# Substitutions in a minibinder against an ArnR1-like winged helix-turn-helix protein

The target was an ArnR1-like winged helix-turn-helix domain-containing protein from a Candidatus Bathyarchaeota archaeon.

Target sequence: MMKALLEFLSSGKRRSRLEIYMDVLRIIGSGVNKPTRIMFAANLSWRALKEIIADLERSGLIECKNVKDHTRIFITDKGRLVLRNLEAISAELVMLNAAPSMQFKQLANRRMLNEYGKY

Starting minibinder: MSLFEEFEEIVLRFPEVDDDEFDDELLKLLDELDEVLDSGESSSAIREIIRKLRRLRDRYIRQ

The two are predicted to dock like this:
């Protein structure tokens, strides 16, 4: 989603921890509930996924249920809210980096002329 | 082809099968791979796990 931008901001060589949480939440929220399928969709090793799932469960963003002796993972209402907020913040950060010198004018124009990105 | 490239090739072509037995066998092999990598064992131990992963994939590609 914003991997290249976040790497620029953090001088990171990989997805940030935050990016990974968002990716996993988004995948689970889309209806992917099997750990193997989440692992493949998120491009994570099994070890890394186990750590991410533990973090998200501890924070109340997902819940893990046993269905016939197999783990299934579901996003909570809190998880949906947190994901939505994180995506909104990420969108604002992209706007700041894209045109920092124009940000002041952009805010004024958006109220008057609708949208900066309408071009 | 390196061991990493062989692993990637197998994983990228895993079948989209909704089968709990497949998932159980896959996760068991991935746990074993993690243990072998942590222990610093020989490339032959890693290759054996990769062969098991390939056989698992092949078993489920055609059903």
């Amino acid at each position: 989603m914003m991997k290249a931008l976040l790497e620029f901001l953090s001088s990171g060589k990989r997805r940030s921890r935050l990016e990974i949480y968002m990716d996993v939440l988004r995948i689970i929220g889309s209806g992917v509930n099997k750990p193997t399928r989440i692992m493949f969709a998120a491009n994570l090793s099994w070890r890394a996924l186990k750590e991410i799932i533990a973090d998200l469960e501890r924070s109340g963003l997902i819940e893990c249920k046993n269905v016939k002796d197999h783990t299934r993972i579901f996003i909570t209402d809190k998880g949906r809210l947190v994901l939505r907020n994180l995506e909104a913040i990420s969108a604002e950060l992209v706007m700041l980096n894209a045109a920092p010198s124009m940000q002041f004018k952009q805010l004024a124009n958006r109220r008057m002329l609708n949208e900066y990105g309408k071009y | 082809m390196s061991l990493f490239e062989e692993f990637e090739e197998i994983v990228l072509r895993f079948p989209e099968v909704d089968d709990d037995e497949f998932d159980d066998e896959l996760l068991k092999l991935l746990d074993e791979l993690d243990e072998v990598l942590d222990s610093g064992e020989s490339s032959s131990a890693i290759r054996e796990i990769i062969r098991k992963l390939r056989r698992l994939r092949d078993r489920y590609i055609r059903q």

All structures and binding effects described here, however plausible, were computed rather than measured.

## Round 1: L27E

The L27E variant was predicted to bind far more tightly than the starting design and became the working design. In the binder's second helix, Leu27 had rested against target Thr36 and Trp46; the glutamate kept Trp46 but left Thr36.

The binder also repositioned. The backbone of its Phe14 and Pro15 formed hydrogen bonds to target Arg37, and Pro15 met target Phe40, while salt bridges from binder Asp18 to target Lys34 and binder Asp20 to target Arg72 disappeared. The gain may have come from this new seating more than from the glutamate's own contacts.

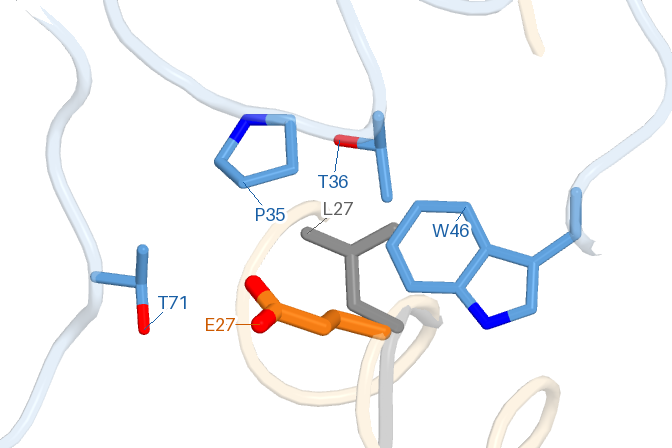
L27E with target Pro35, Thr36, Trp46 and Thr71, showing the old side chain in gray, the new one in orange and target residues in blue. These views use one predicted model apiece and draw its polar contacts as dashes; some don't hold up in repeat predictions, and the text doesn't count them.

## Round 2: L30M

Against the target, L30M was a much worse predicted binder than the working design. Leu30, in the binder's second helix, had touched target Met39 and Trp46. Methionine reached only Trp46, and binder Asp31 also stopped leaning on that ring. In this setting, the flexible side chain seemed to fill the hydrophobic patch less well. Leucine stayed.

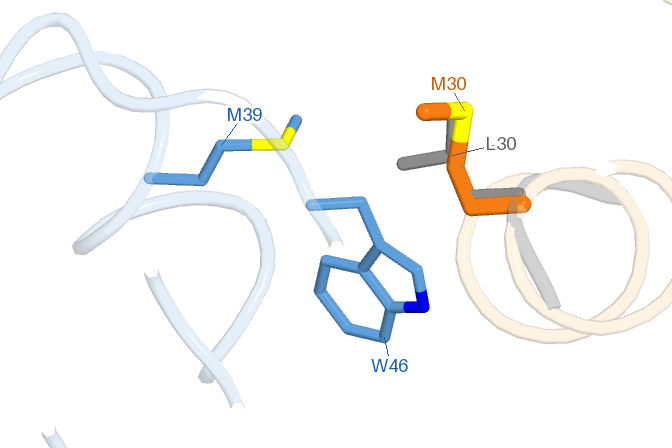
L30M beside target Met39 and Trp46.

## Round 3: E16G

My read on E16G was a probable loss in predicted affinity, and it was dropped. Neither residue at this position, at the end of the binder's first helix, made a lasting contact with the target, so the contacts did not explain the result. Glycine may have loosened the nearby backbone that bonded to target Arg37.

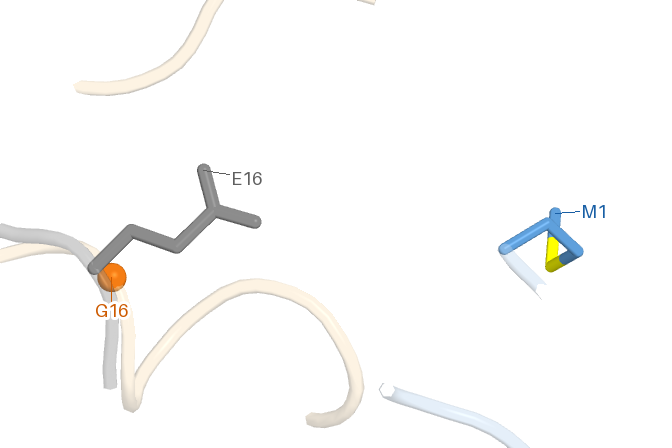
E16G with target Met1.

## Round 4: D20E + D24T

The D20E + D24T variant was expected to bind far less tightly than the working design and was discarded. Early in the binder's second helix, Asp20 had formed a salt bridge with target Lys34, and Asp24 had hydrogen-bonded to target His70. The variant could not be placed reliably on the target, so there were no new contacts to inspect, and this round could not separate the two substitutions.

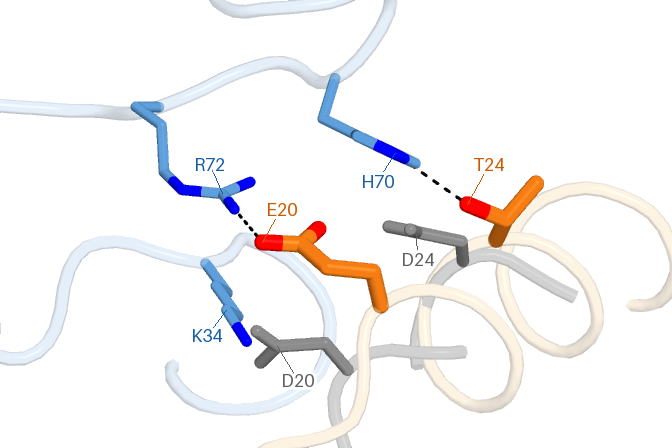
D20E + D24T with target Lys34, His70 and Arg72.

## Round 5: E27I

E27I made a much worse binder in the prediction, so glutamate stayed. Isoleucine touched target Thr36 as well as Trp46, as the original leucine had, and the salt bridges from binder Asp18 to target Lys34 and binder Asp20 to target Arg72 returned. However, binder Phe14 lost its backbone bond to target Arg37, and binder Pro15 left target Phe40. Much of round 1 was thus reversed, suggesting that the first helix's hold mattered more here than the recovered bridges.

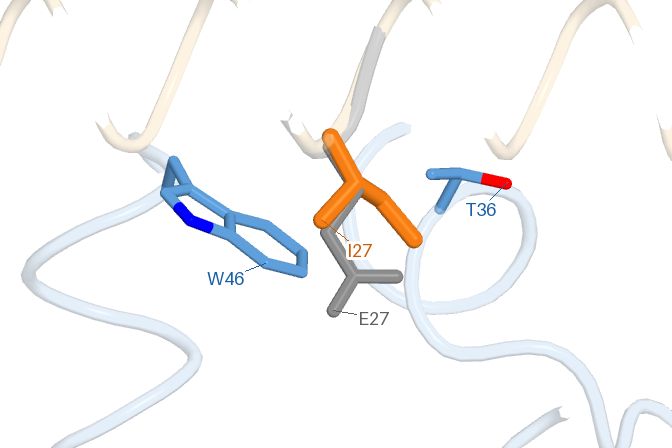
E27I beside target Thr36 and Trp46.

## Round 6: F22R + D23Q + D24L

I read F22R + D23Q + D24L as a large loss in predicted affinity, and none was kept. In the binder's second helix, Phe22 had only grazed target Arg37, but Asp23 had paired with target Lys34 and Arg37, and Asp24 had bonded to target His70. No dependable complex emerged. Removing acids and adding an arginine plausibly suited this basic surface poorly, though no single substitution could be blamed.

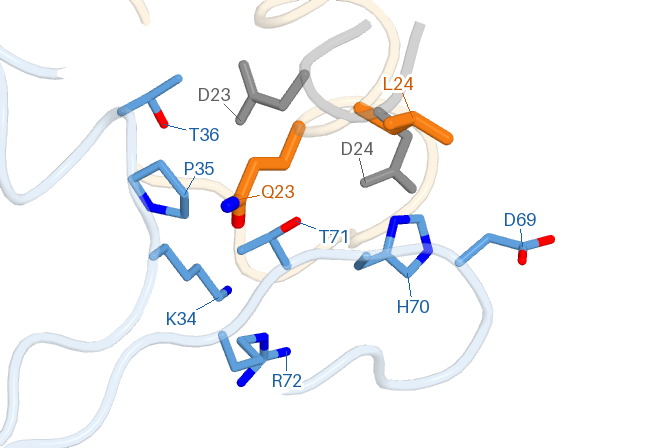
D23Q and D24L near target Lys34, Thr36, His70 and Arg72.

## Round 7: D24E

The D24E variant was predicted to bind about as well as the working design, which stayed unchanged. Like the aspartate, binder Glu24 lay against target His70 and hydrogen-bonded to it. The extra methylene was apparently accommodated without offering anything new.

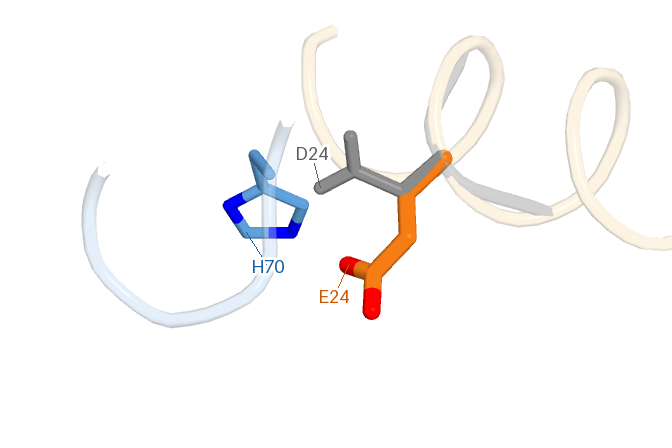
D24E beside target His70.

## Round 8: P15A + F22A

For this target, P15A + F22A was a better modelled binder and became the working design. Binder Ala15 preserved the proline's backbone bond to target Arg37 and its contact with target Phe40. Binder Ala22 gave up the phenylalanine's marginal contact with Arg37.

The binder settled differently, bringing its Val11 against target Phe40 and its Asp34 against target Arg47. Relaxing the end of the first helix or removing bulk from the second could have allowed this; neither was tested alone.

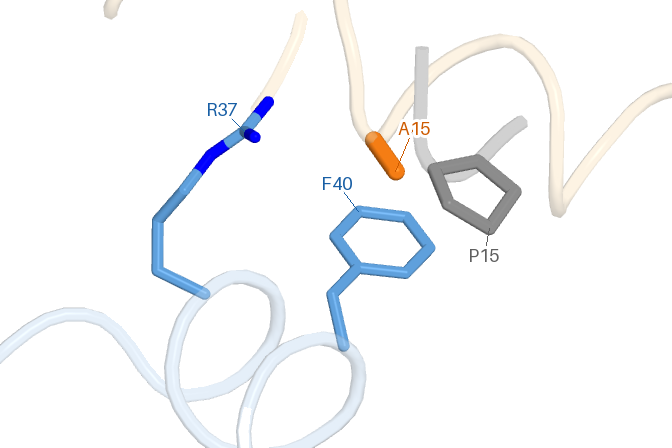
P15A with target Arg37 and Phe40.

## Round 9: E27I + L29I + L30M

My read on E27I + L29I + L30M was a probable gain in computed affinity, and all three were carried forward. Along the binder's second helix, Ile27 touched target Thr36 and Trp46, where the glutamate had by then been touching Pro35 and Trp46. Binder Met30 retained the leucine's contacts with target Met39 and Trp46, and position 29 stayed off the interface.

Binder Asp18 gained salt bridges to target Lys34 and Arg37, and binder Asp20 to target Arg72, while binder Asp23 let go of Lys34. E27I and L30M had each fared badly alone, but this time the Arg37 backbone bonds and the Met39 contact survived. Their value evidently depended on context, whether on each other, Ile29 or the alanines from round 8.

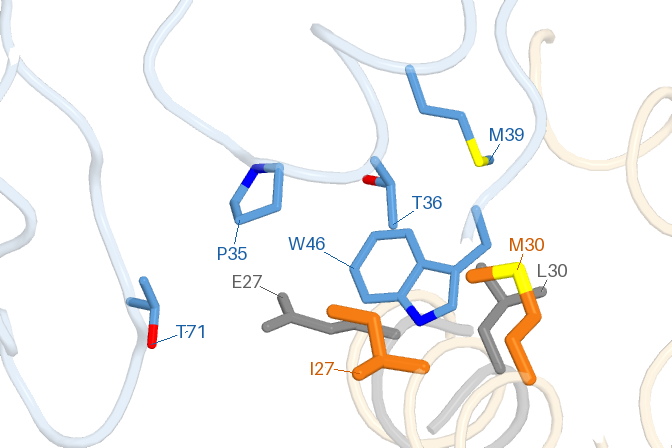
E27I and L30M with target Pro35, Thr36, Met39 and Trp46.

## Round 10: F14L + D23K + I27T

The F14L + D23K + I27T variant was expected to bind far more weakly and was set aside. Binder Phe14 had engaged target Arg37 and Phe40, binder Asp23 had bonded to target Thr36 and Arg37, and binder Ile27 had covered target Thr36 and Trp46. The variant had no convincing placement. A lysine facing Arg37 was a plausible source of repulsion, but the smaller side chains at 14 and 27 could also have contributed.

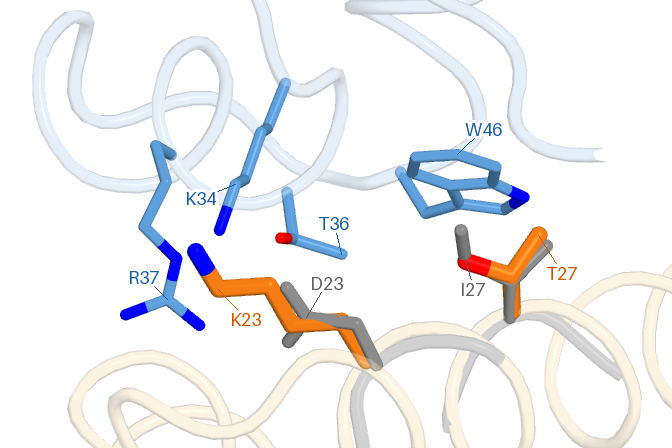
D23K and I27T, laid onto the earlier pose, with target Lys34, Thr36, Arg37 and Trp46.

## Round 11: L12A + S43D + I46K

As a predicted binder, L12A + S43D + I46K was about as good as the working design and was not adopted. Binder position 12 only brushed target Phe40, as either leucine or alanine. Positions 43 and 46, in the binder's third helix, stayed clear of the target before and after, which probably explained why new charges there mattered little.

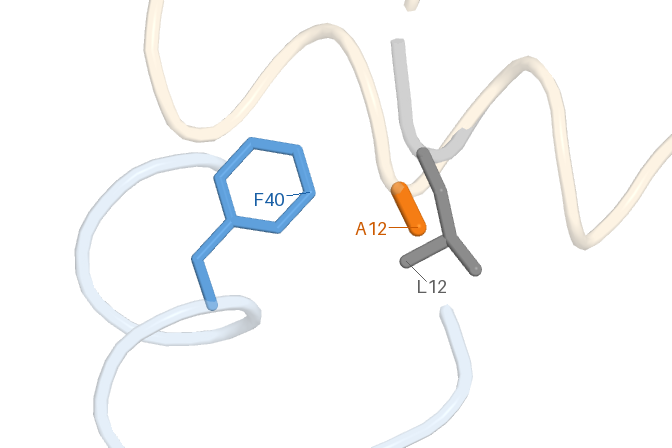
L12A near target Phe40.

## Round 12: D24P

I read D24P as a steep fall in predicted affinity, so aspartate stayed. Proline lost the hydrogen bond from binder position 24 to target His70. The binder also moved, breaking the backbone bond from its Ala15 to target Arg37 and the bridges from its Asp18 to target Lys34 and Arg37. Proline lacks a backbone amide hydrogen and may have distorted the second helix, spreading the damage beyond its own site.

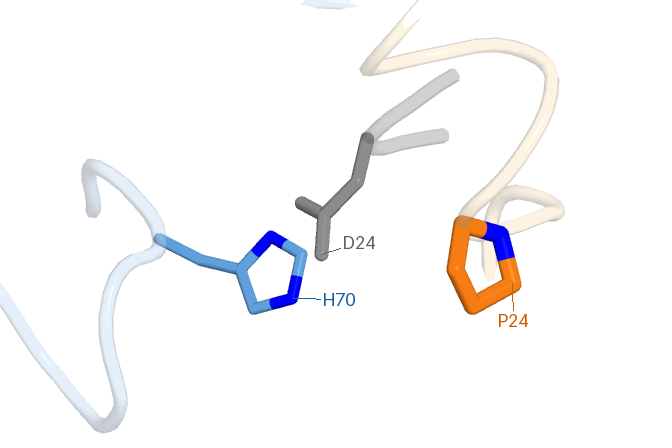
D24P near target His70.

## Round 13: D31F

The D31F variant was predicted to bind much less tightly and was rejected. Asp31, in the binder's second helix, had hydrogen-bonded to target Trp46 and formed a salt bridge with target Lys50. Phenylalanine lay against both but could make neither polar interaction.

Some contacts appeared elsewhere, including a bridge from binder Asp23 to target Lys34, but binder Phe14 left target Phe40 and binder Asp18 lost its bridge to target Arg37. This side of Trp46 appeared to favor a polar partner over another ring.

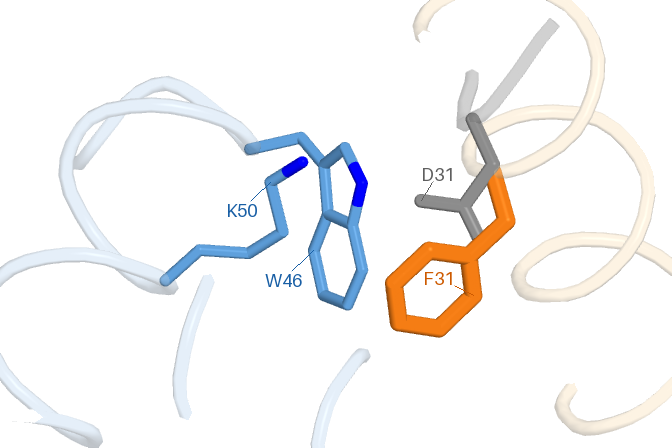
D31F beside target Trp46 and Lys50.

## Round 14: A15F + M30I

In the model, A15F + M30I was a far poorer binder, and neither substitution was kept. Binder Ala15 had sat against target Phe40 while bonding through its backbone to target Arg37, and binder Met30 had spanned target Met39 and Trp46. No trustworthy arrangement was found. Crowding at 15 or a poor fit of the β-branched isoleucine at 30 were both possible causes.

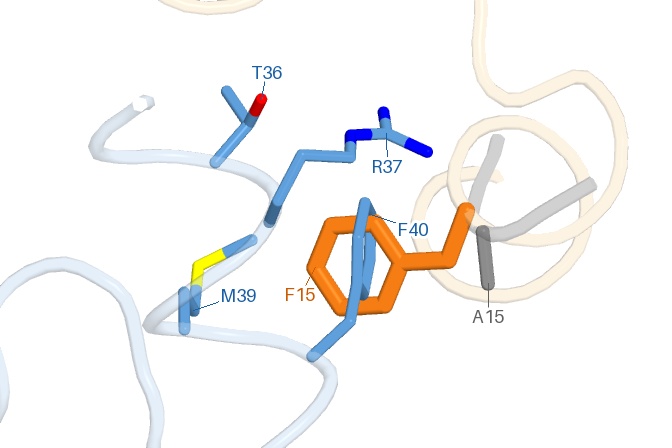
A15F, laid onto the earlier pose, with target Thr36, Arg37, Met39 and Phe40.

## Round 15: M30Y + D34R

My read on M30Y + D34R was a large drop in expected affinity, leaving the working design in place. Binder Met30 had occupied the patch at target Met39 and Trp46, and binder Asp34 had paired with target Arg47 and Lys50. The variant's position on the target was too uncertain to interpret. Arginine would have faced like charges, and tyrosine may have been too bulky, but their effects were not separated.

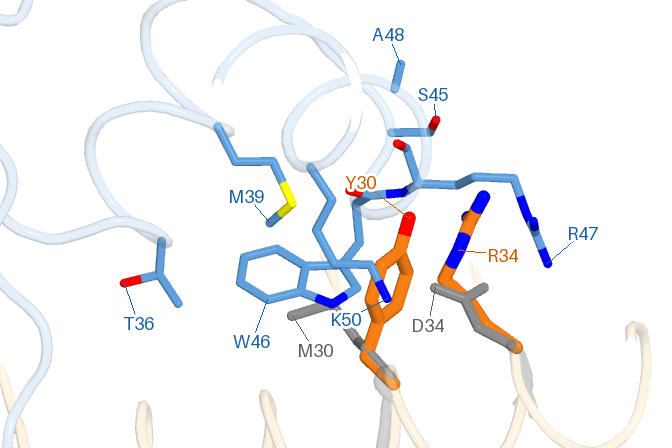
M30Y + D34R, laid onto the earlier pose, with target Met39, Trp46, Arg47 and Lys50.

## Round 16: A15S + D20K

The A15S + D20K variant was computed to bind far less tightly and was dropped. Binder Ala15 had contacted target Arg37 and Phe40, and binder Asp20 had bridged to target Lys34 and Arg72. Again, no reliable complex formed. Reversing the charge beside those basic residues seemed the likelier cause, although a polar serine next to Phe40 could not be excluded.

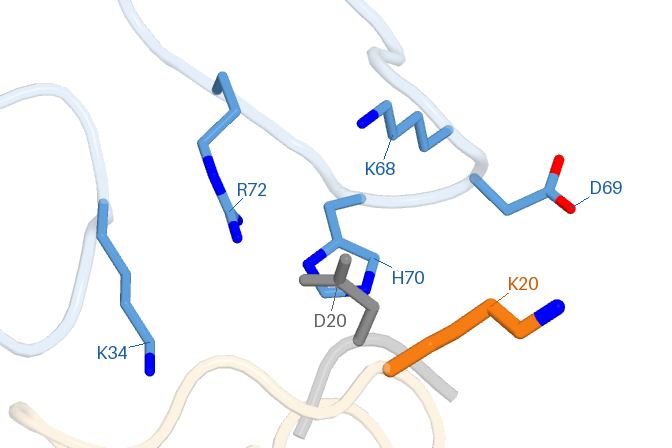
D20K near target Lys34, His70 and Arg72.

## Round 17: V11I + F14W + A15D

Against the target, V11I + F14W + A15D was a much weaker predicted binder and was not retained. In the binder's first helix, Ile11 and Trp14 kept their predecessors' contacts with target Phe40, and Trp14 also leaned on target Arg37 while keeping the backbone bond. Binder Asp15, however, lost the alanine's bond to Arg37 and its contact with Phe40.

The binder moved, and although its Leu26 reached target Thr36 and Phe40, its Asp18 and Asp34 lost their bridges to target Arg37 and Arg47, respectively. Added bulk, a charge beside Phe40, or both may have displaced it.

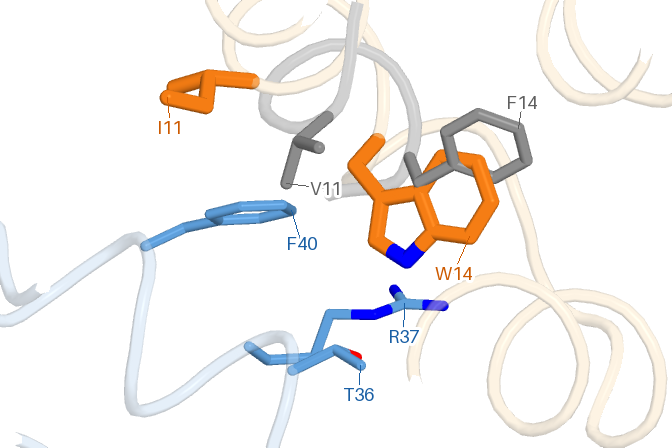
V11I and F14W with target Thr36, Arg37 and Phe40.

## Round 18: D24T

I read D24T as probably no real difference in predicted affinity, and aspartate stayed. Binder Thr24 maintained the hydrogen bond to target His70, so a negative charge seemed unnecessary there. This cast suspicion on D20E in round 4, though that pair had been tested on an earlier design.

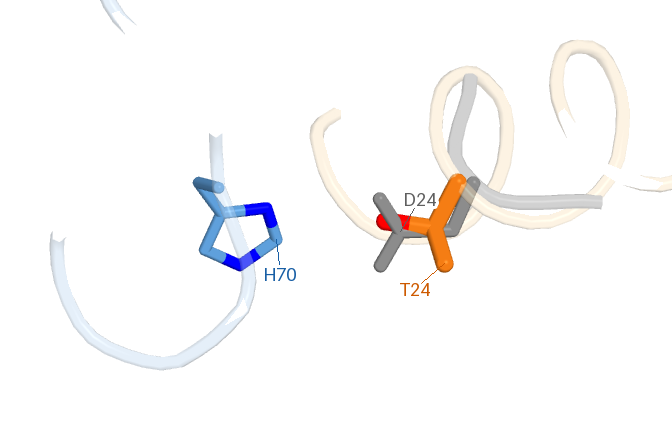
D24T beside target His70.

## Round 19: D18S + D23F

The D18S + D23F variant was expected to bind far less tightly and was discarded. In the binder's loop, Asp18 had bridged to target Lys34 and Arg37, whereas serine only skimmed Arg37. Binder Phe23 touched target Thr36, Arg37 and Phe40 but gave up the aspartate's hydrogen bond to Thr36 and bridge to Arg37.

Binder Phe14 also lost its hold on target Arg37 and Phe40, and binder Asp20 its bridge to target Arg72. The added nonpolar contact apparently could not replace the polar network that the pair removed.

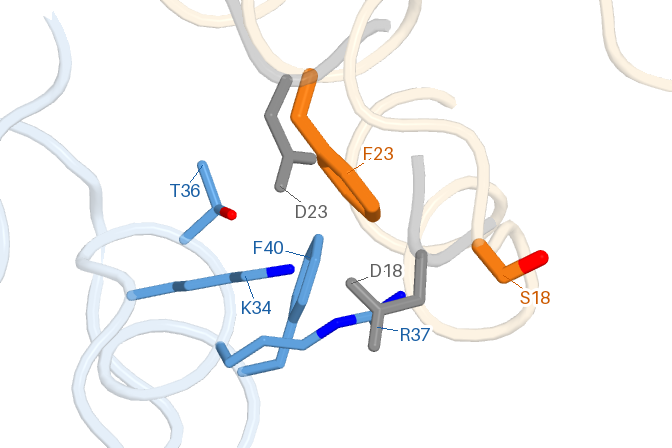
D18S + D23F with target Lys34, Thr36, Arg37 and Phe40.

## The final design

The best design came from round 9 and differed from the start by P15A + F22A + L27I + L29I + L30M. It was predicted to bind far better than the starting minibinder, with a confidently modelled interface.

Final sequence: MSLFEEFEEIVLRFAEVDDDEADDELIKIMDELDEVLDSGESSSAIREIIRKLRRLRDRYIRQ

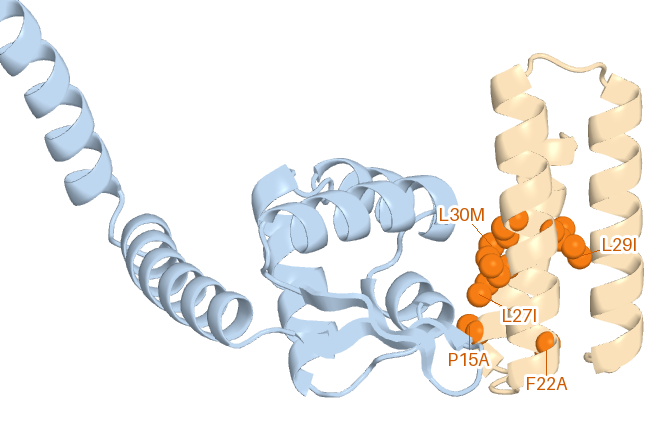
The final complex, with the target in pale blue, the binder in pale orange and side chains that differ from the start as orange spheres.

## What the target wanted

The predictions favored hydrophobic contacts surrounded by acidic side chains. Binder Val11, Phe14 and Ala15 gathered around target Phe40, while the backbone at binder positions 14, 15 and 17 held target Arg37. Variants with a large or polar residue at 15 fared badly, though always with other substitutions present. Binder Ile27 and Met30 covered target Thr36, Met39 and Trp46. These positions needed choosing in context: glutamate at 27 with leucine at 30 had done better than either single replacement in the earlier design.

Around these patches, the predictions favored acids at binder positions 18, 20 and 23, facing target Lys34, Arg37 and Arg72, and at 31, 34 and 38, facing target Arg47 and Lys50. Asp23 and Asp31 also supplied hydrogen bonds to target Thr36 and Trp46, respectively. Binder position 24 suited a hydrogen-bonding partner for target His70, with aspartate, glutamate and threonine each serving. Binder positions 12, 43 and 46 tolerated change.

The predictions disfavored proline at binder position 24, glycine at 16 and phenylalanine at 31, along with every combination that put a basic or aromatic side chain in place of an interface aspartate.